Reading an antibody interface, one swap at a time

A glutamate in a loop of the target, a bacterial DUF1902 domain-containing protein, sits within a cluster of hydrogen bonds from an antibody's light chain. The heavy chain of this Fv lies against the same loop and the nonpolar side of a helix. All structures and outcomes here are predictions from a model, and none has been checked by experiment.

Target sequence: METIINIHIEKLPEGVYLATSEDIQGLVAQGRTISETLEIARDVAKKLIEAGQKNDNKEVHVQDSFDYPLVVGM

Starting antibody: VH: QVQLVQSGAEVKKPGSSVKVSCKASGYTDELYADSWVRQAPGQGLEYLGIIQPVVDQILYNEKFKGRVTITADKSTSTAYMELSSLRSEDTAVYYCARHRIQIFKKGKNTNVWGQGTMVTVSS VL: DVVMTQSPLSLPVTLGQPASISCRSSQSLVLGKGNTYLYWFQQRPGQSPRRLIYKASNRDSGVPDRFSGSGSGTDFTLKISRVEAEDVGVYYCMQDLHVHWTFGQGTKLEIK

Predicted starting complex, target first:
């Protein structure tokens, strides 16, 4: 099943991007583009959530309706 | 309840390398990150980098780019920090610190430090 | 890098009196949901740092309630309502929002 987390993206002085999350405190991901950074963040988030499910009961966050900003590479 | 025990003090010559270990004991789960921080004599705290072993994520302070290598061995609950091309200004106490990763604010918010490892770089 | 500036750097205090330490960051430490990524650490003489306060105002387990943190945005304060002998040491603020951890210079608290 799917769950939604919020990602904060920050462009670093070197021109790369850093992703963090208030929903998963400790999540970090870095990439050369926003799209790459989000792919890495998704992968890291999945692994962290799965590790948490091993140890605790896990509530899944699913919304019926929401707005989603889509980053498109050109 | 979680304790971090670091390897013993080291005396090194300029240009060599040092590897400091940090072994965790007590009850733990997989949702943690280990950070490395150093403190030169009479100085403040300086961050070196962080590792999240569950996801094989490692981030370094760019000041130390190319000289610091952080690794972990999950089977022994041990983290390692190696600093190469040592200089006299690398003389410091090196600390490991562990904090728990929180998912949707669940779980304990813990932060535990090792006892520190003195590394002295001298000719 | 985010610069963390502490004031004062040296803080002599009479036993039993209050103490106040200021920390200012060069960038806001608040994100969208109102979380503040500011932390306070105590380092007693000869010991490792110990976290006292997380997310600006939350005391860690085992930290006496005479310690309190406040502030938002870029300005933060650690207060000790009544200083005790065991409070001697160096206090550091730290941020973990932007890039990598950065620490303030430290404030040395000592008994007059």
């Amino acid at each position: 099943m799917e769950t939604i987390i919020n990602i904060h993206i920050e462009k670093l002085p070197e021109g790369v991007y850093l992703a963090t999350s208030e929903d998963i405190q400790g999540l970090v991901a870095q990439g050369r583009t926003i799209s790459e950074t989000l792919e890495i963040a998704r992968d890291v988030a999945k692994k962290l959530i799965e590790a948490g499910q091993k140890n605790d009961n896990k509530e899944v966050h699913v919304q019926d309706s929401f707005d989603y900003p889509l980053v498109v590479g050109m | 309840q979680v304790q971090l025990v670091q390897s013993g003090a080291e005396v090194k010559k300029p240009g060599s390398s040092v590897k400091v270990s940090c072994k965790a004991s007590g009850y733990t789960d997989e949702l943690y990150a280990d950070s490395w921080v150093r403190q030169a004599p009479g100085q403040g705290l300086e961050y070196l980098g962080i590792i999240q072993p569950v996801v094989d994520q490692i981030l370094y302070n760019e000041k130390f780019k190319g000289r610091v290598t952080i690794t972990a061995d999950k089977s022994t609950s041990t983290a390692y920090m190696e600093l190469s091309s040592l200089r006299s200004e690398d003389t410091a106490v090196y600390y490991c610190a562990r904090h728990r990763i929180q998912i949707f604010k669940k779980g304990k918010n813990t932060n535990v430090w090792g006892q520190g490892t003195m590394v002295t770089v001298s000719s | 890098d985010v610069v963390m500036t502490q004031s004062p750097l040296s803080l002599p205090v009479t036993l039993g009196q209050p103490a106040s330490i200021s920390c200012r960051s060069s960038q806001s430490l608040v994100l969208g949901k109102g979380n503040t990524y500011l932390y306070w650490f105590q380092q007693r003489p000869g010991q490792s740092p110990r976290r006292l306060i997380y997310k600006a105002s939350n005391r860690d387990s085992g930290v006496p309630d005479r310690f309190s943190g406040s502030g938002s945005g870029t300005d933060f304060t650690l207060k000790i309502s009544r200083v005790e002998a065991e409070d001697v040491g160096v206090y550091y603020c730290m941020q973990d929002l932007h890039v990598h951890w950065t620490f303030g210079q430290g404030t040395k608290l000592e008994i007059k």

Antibody residues are marked heavy or light and numbered sequentially along each chain. Each variant is compared with the template, meaning the best design so far, which changes only when a swap is kept.

1. Heavy Leu31, in CDR-H1, rests against target Leu48, Ala51 and Gly52. Tighter or looser binding after heavy Leu31 to His? Prediction: looser. The histidine cannot be placed with confidence, so its contacts are unknown. A polar ring probably suits this nonpolar stretch of helix less well than leucine.

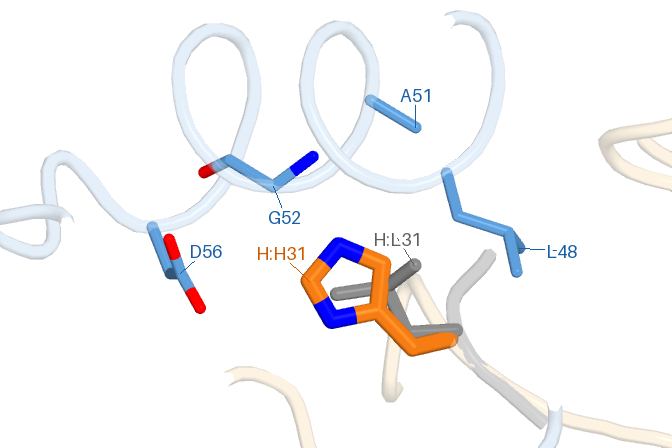
Heavy Leu31 to His, with the old side chain in gray, the new one in orange, and target Leu48, Ala51, Gly52 and Asp56 in blue. Dashes in these pictures mark polar contacts in a single prediction; the text goes by what most predictions agree on, which may be fewer bonds.

2. Light Lys33, in CDR-L1, hydrogen-bonds through its backbone to target Glu22. Does light Lys33 to Asn raise binding? Prediction: it doesn't; binding is flat. The asparagine makes no lasting contact, but light Lys55 gains a salt bridge to target Glu22, which may compensate.

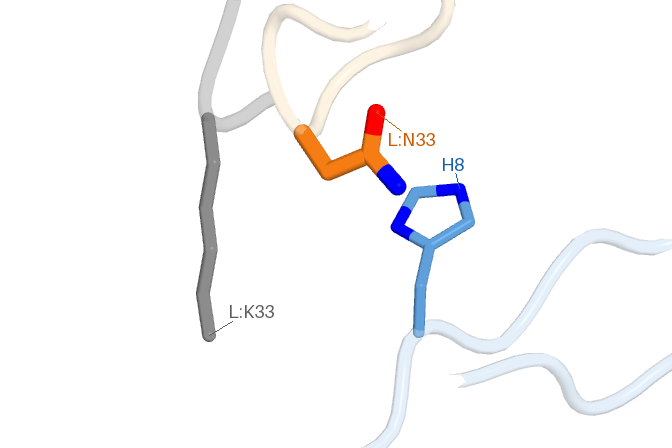
Light Lys33 to Asn near target His8, with the old antibody laid onto the new pose.

3. The template still has light Lys33 and its backbone bond to target Glu22. Is light Lys33 to Gly expected to enhance or reduce affinity? Prediction: neither. Glycine keeps the bond, which needs no side chain. Light Asn35 and Tyr37 gain bonds to target Glu22, while heavy Leu31 loses touch with target Gly52.

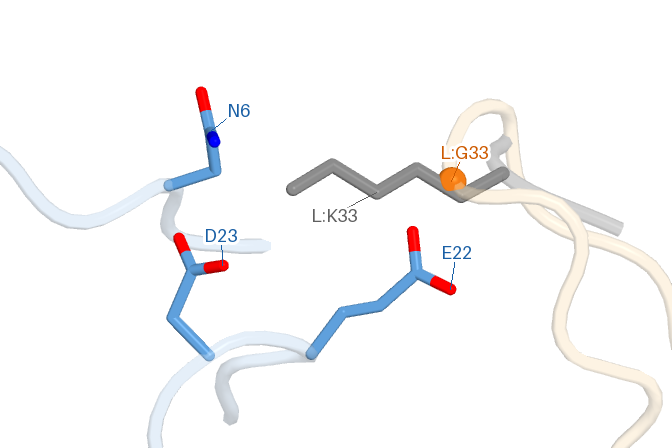
Light Lys33 to Gly, with target Asn6, Glu22 and Asp23.

4. Heavy Ala33, in CDR-H1, has no persistent contact with the target. If the heavy Ala33 to Thr variant were built, would it beat the template at binding? Prediction: most likely, yes, and the swap is kept. Threonine just grazes target Gly26, while heavy Leu59 gains contact with target Gln30 and light Tyr37 bonds to target Glu22. The larger, branched side chain may help by settling the surrounding loops.

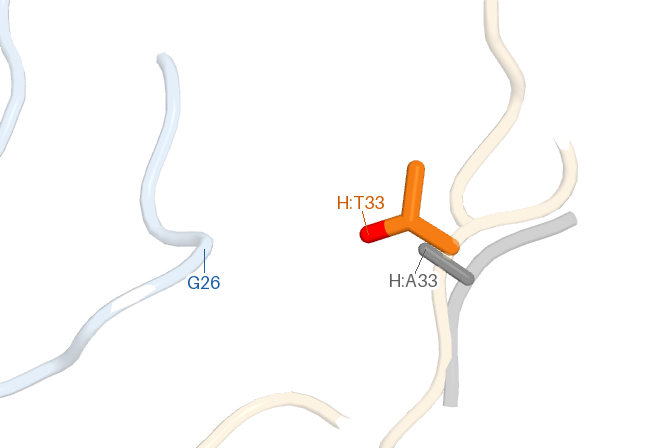
Heavy Ala33 to Thr, with target Gly26.

5. Heavy Phe104, in CDR-H3, lies against target Ile5, Asp23, Glu59 and His61, and its backbone bonds to that of Asp23. Does the heavy Phe104 to Lys variant lose or gain affinity relative to the template? Prediction: it loses affinity. Lysine keeps the backbone bond and adds a hydrogen bond to the backbone of target Ile4, but the ring's packing is gone, and heavy Ile103 leaves target Leu48. A thin, charged chain seems a poor substitute for a broad aromatic surface.

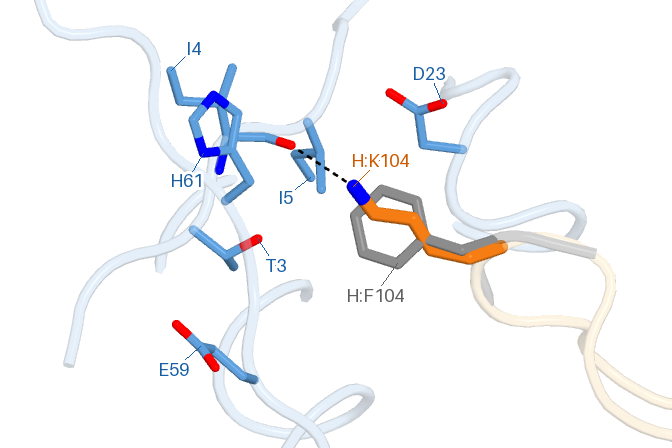
Heavy Phe104 to Lys, with target Ile4, Ile5, Asp23, Glu59 and His61.

6. Heavy Glu30, in CDR-H1, forms a salt bridge with target Lys54. Tighter or looser binding after heavy Glu30 to Pro? Prediction: neither, really. Proline gives up the bridge and only brushes target Ala51 and Asn55. The bridge may be worth little, as is common when water competes for both charges.

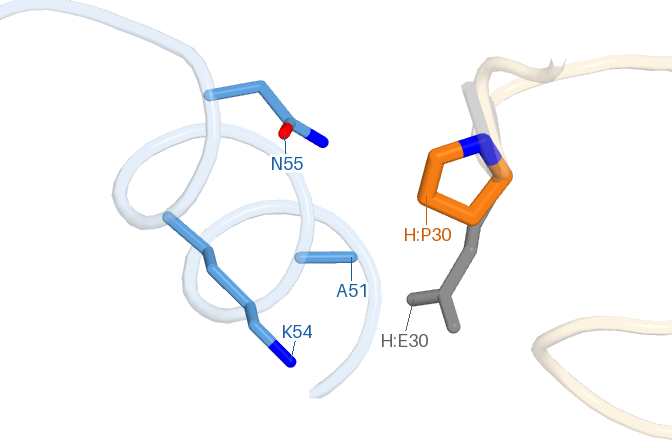
Heavy Glu30 to Pro, with target Ala51, Lys54 and Asn55.

7. In the current template, heavy Leu31 leans on target Leu48. Does heavy Leu31 to Gln raise binding? Prediction: it doesn't; it lowers it sharply. The glutamine has no reliable modelled position. Together with the histidine result, this suggests that the helix needs a nonpolar partner here, since burying a polar group without a hydrogen bond is costly.

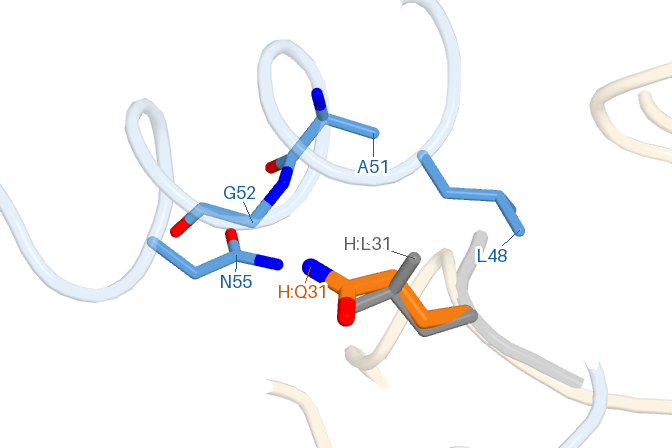
Heavy Leu31 to Gln, with target Leu48, Ala51, Gly52 and Asn55.

8. Heavy Asp29, in CDR-H1, holds no stable contact with the target in this template. Is heavy Asp29 to Thr expected to enhance or reduce affinity? Prediction: reduce it. Threonine skims target Asn55, and light His98 gains some packing, but heavy Gln57, Leu59 and Ile101 lose their contacts with target Val44, Gln30 and Leu48, respectively. The cost may be indirect, through a shift in how the heavy chain sits.

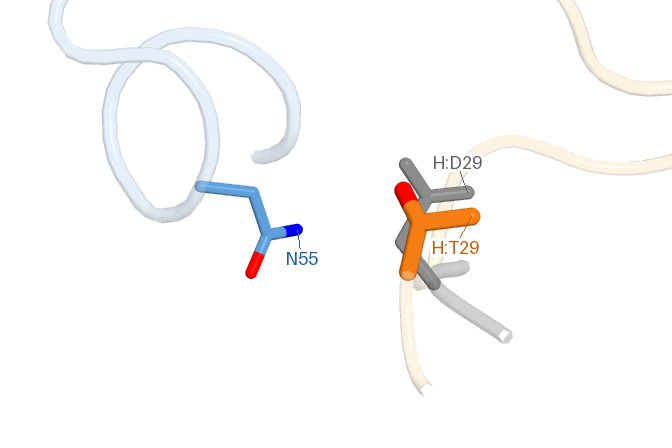
Heavy Asp29 to Thr, with target Asn55.

9. Heavy Ile50, in CDR-H2, only just reaches target Val28. Would a heavy Ile50 to Leu variant bind better than the template? Prediction: most likely, yes, and the swap joins heavy Thr33 in the template. Leucine touches target Val28 just as lightly, so the contacts do not explain the gain.

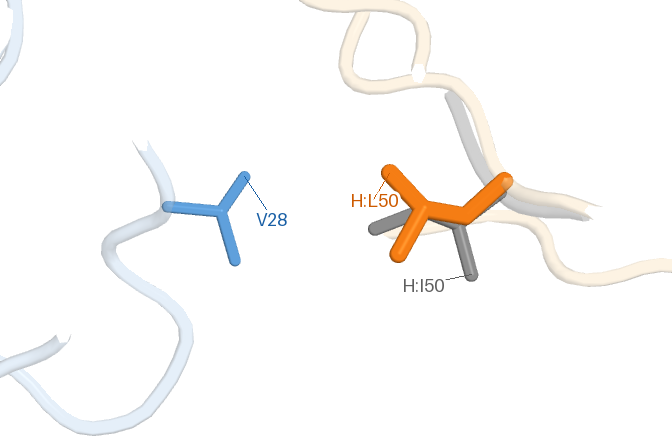
Heavy Ile50 to Leu, with target Val28.

10. In this new template, heavy Phe104 still meets target Ile5, Asp23, Glu59 and His61. Does heavy Phe104 to Lys lose or gain affinity in this setting? Prediction: it loses a great deal. Lysine holds on only to target Asp23. Heavy Ile103 also loses target Ile49, heavy Gln57 loses target Val44, and the heavy Glu30 salt bridge breaks. Both lysine variants suggest that the ring helps seat its neighbours.

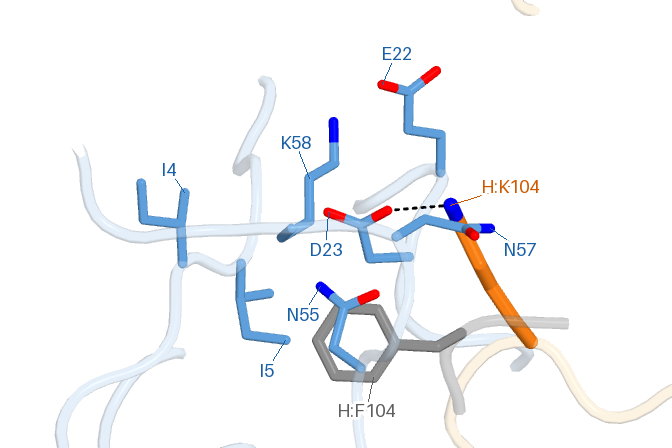
Heavy Phe104 to Lys, with target Ile4, Ile5, Glu22, Asp23 and Lys58.

11. Heavy Gln57, in CDR-H2, hydrogen-bonds to the backbone of target Val28 and lies against both that residue and target Val44. Tighter or looser binding after heavy Gln57 to Arg? Prediction: looser. Arginine retains only the Val44 contact, and heavy Lys106 loses a salt bridge to target Glu59. The shorter, neutral amide probably fits better beside these valines than a long, charged group.

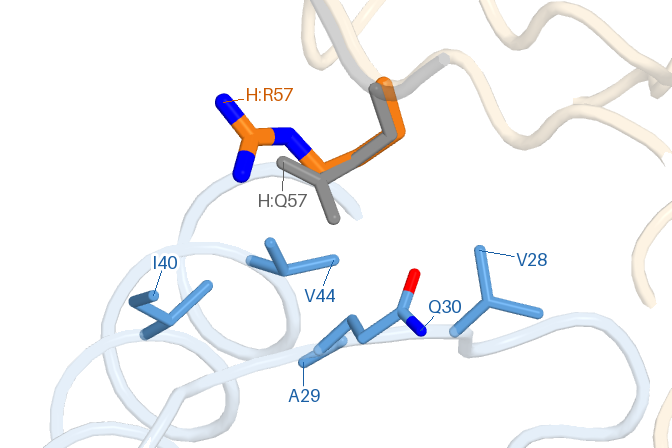
Heavy Gln57 to Arg, with target Val28, Ala29, Gln30, Ile40 and Val44.

12. Heavy Val54, in CDR-H2, makes glancing contact with target Leu48 and Ala51. Does heavy Val54 to Ala raise binding? Prediction: it doesn't; binding is about level. Alanine grazes target Lys47 instead. Valine apparently contributes too little for trimming it to matter.

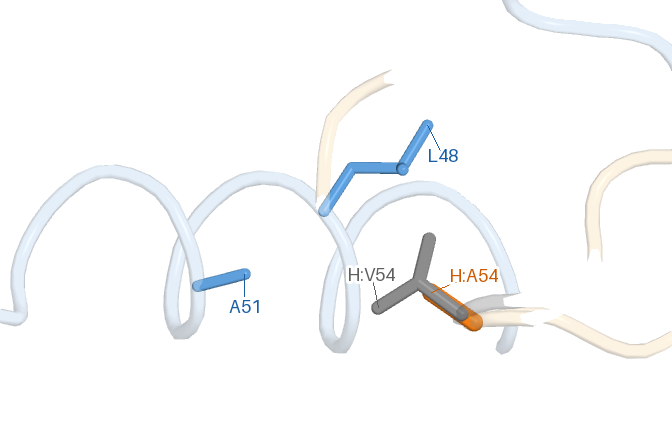
Heavy Val54 to Ala, with target Leu48 and Ala51.

13. Light Tyr37, in CDR-L1, presses against target Glu22 and hydrogen-bonds to it. Should light Tyr37 to Gly be affinity-enhancing or affinity-reducing? Prediction: reducing. Glycine has no lasting contact, and light Asn35 loses its own bond to target Glu22. The tyrosine likely both offers its hydroxyl to the carboxylate and supports the loop around it.

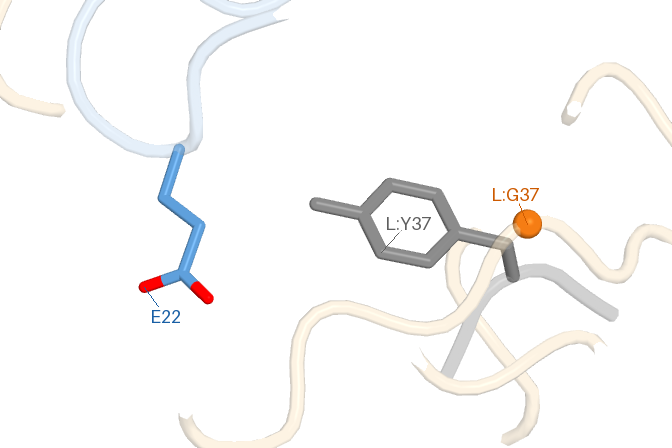
Light Tyr37 to Gly, with target Glu22.

14. Heavy Val54 remains at the fringe of target Leu48 and Ala51. If the heavy Val54 to Leu variant were built, would it outbind the template? Prediction: most likely, yes, and the swap is carried forward. Leucine lightly touches target Lys47, Leu48 and Ala51. Heavy Leu59 gains target Leu18 and light Val99 moves from target Val28 to Leu12, although heavy Glu30 and Lys106 lose their salt bridges. Since alanine makes little difference, the longer nonpolar reach may be what improves the overall fit.

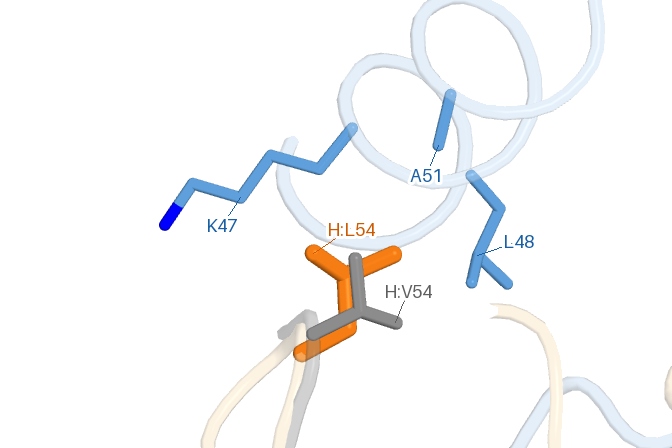
Heavy Val54 to Leu, with target Lys47, Leu48 and Ala51.

15. Light Lys33 now touches target Asn6 and Glu22, keeps its backbone bond, and forms a salt bridge with target Asp23. Does light Lys33 to Arg lose or gain affinity? Prediction: neither gain nor loss. Arginine preserves the Glu22 contacts and the bridge, though not the touch on Asn6. With asparagine and glycine also level in an earlier template, this side chain seems to matter little.

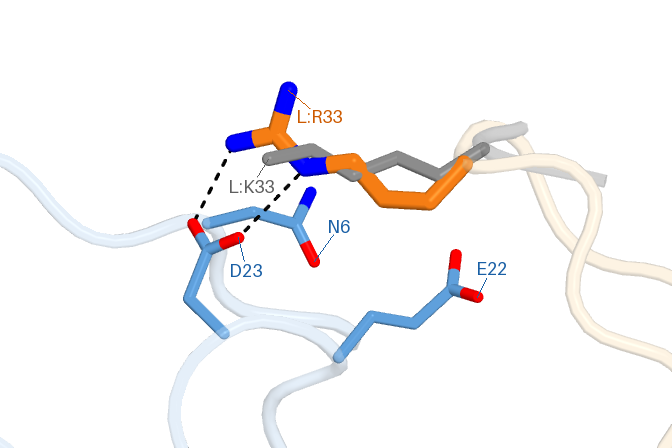
Light Lys33 to Arg, with target Asn6, Glu22 and Asp23.

16. Heavy Leu59, in CDR-H2, nestles against target Leu18, Val28 and Gln30. Tighter or looser binding after heavy Leu59 to Asn? Prediction: looser. Asparagine trades that packing for a hydrogen bond to target Gln30, and light Val99 shifts onto target Leu18 and Val28. The new bond probably cannot repay the loss of leucine's nonpolar surface.

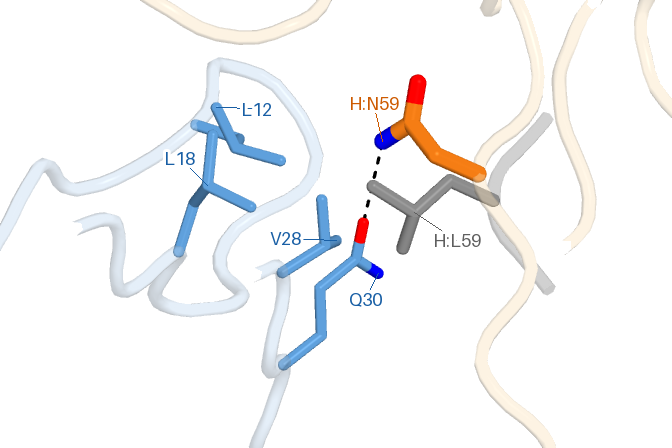
Heavy Leu59 to Asn, with target Leu12, Leu18, Val28 and Gln30.

17. Heavy Ile101, in CDR-H3, sits against target Gly26 and Leu48. Does heavy Ile101 to Phe raise binding? Prediction: it doesn't; it lowers it. The ring keeps those contacts and adds target Gln25, and some polar bonds form elsewhere. However, heavy Gln57 loses target Val44, and heavy Leu59 loses target Leu18 and Gln30. The extra bulk may push CDR-H2 out of its best position.

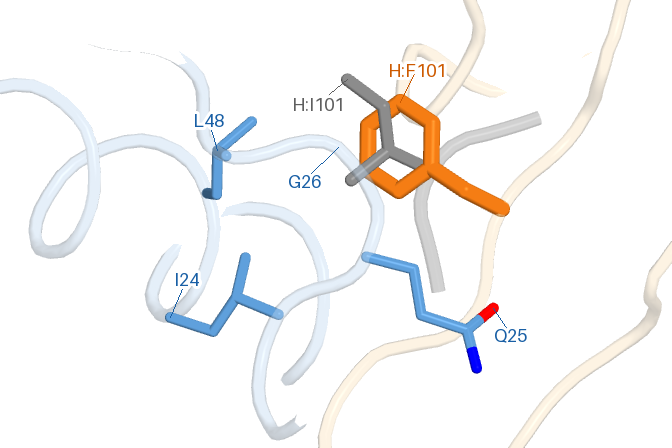
Heavy Ile101 to Phe, with target Ile24, Gln25, Gly26 and Leu48.

The best design is variant 14, which carries heavy Ala33 to Thr, Ile50 to Leu and Val54 to Leu. It is predicted to bind far better than the starting antibody, with moderate confidence in the modelled interface.

Final antibody: VH: QVQLVQSGAEVKKPGSSVKVSCKASGYTDELYTDSWVRQAPGQGLEYLGLIQPLVDQILYNEKFKGRVTITADKSTSTAYMELSSLRSEDTAVYYCARHRIQIFKKGKNTNVWGQGTMVTVSS VL: DVVMTQSPLSLPVTLGQPASISCRSSQSLVLGKGNTYLYWFQQRPGQSPRRLIYKASNRDSGVPDRFSGSGSGTDFTLKISRVEAEDVGVYYCMQDLHVHWTFGQGTKLEIK

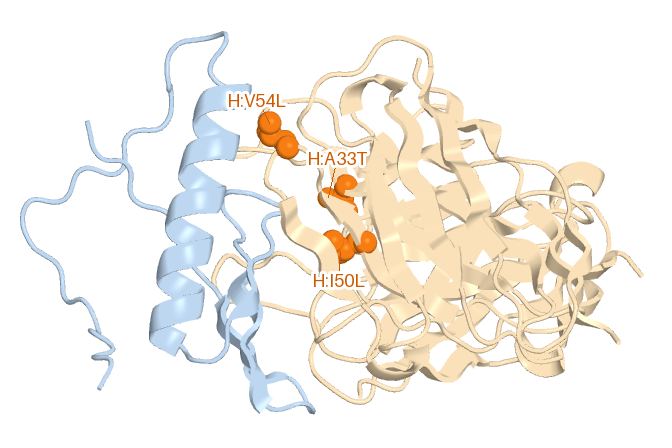
The whole final complex, with the target in pale blue, the antibody in pale orange, and side chains that differ from the start as orange spheres.

Against this target, the predictions favor nonpolar packing from the heavy chain: leucine at heavy 31 against target Leu48, leucine at heavy 59 over target Leu18 and Val28, and an aromatic ring at heavy 104 beside target Ile5 and His61. Heavy Val55 and Ile103 add to the modelled packing, though neither is varied. At lighter points of contact, threonine is preferred at heavy 33 and leucine at heavy 50 and 54. The favored polar groups both pack and hydrogen-bond, as light Tyr37 does at target Glu22 and heavy Gln57 can at target Val28.

Light 33 and heavy 30 tolerate the swaps tried. The predictions argue against polar or charged replacements at heavy 31, 59 and 104, arginine at heavy 57, threonine for heavy Asp29, and removing the ring of light Tyr37. They also favor isoleucine over phenylalanine at heavy 101, where added local contact comes with lost packing elsewhere.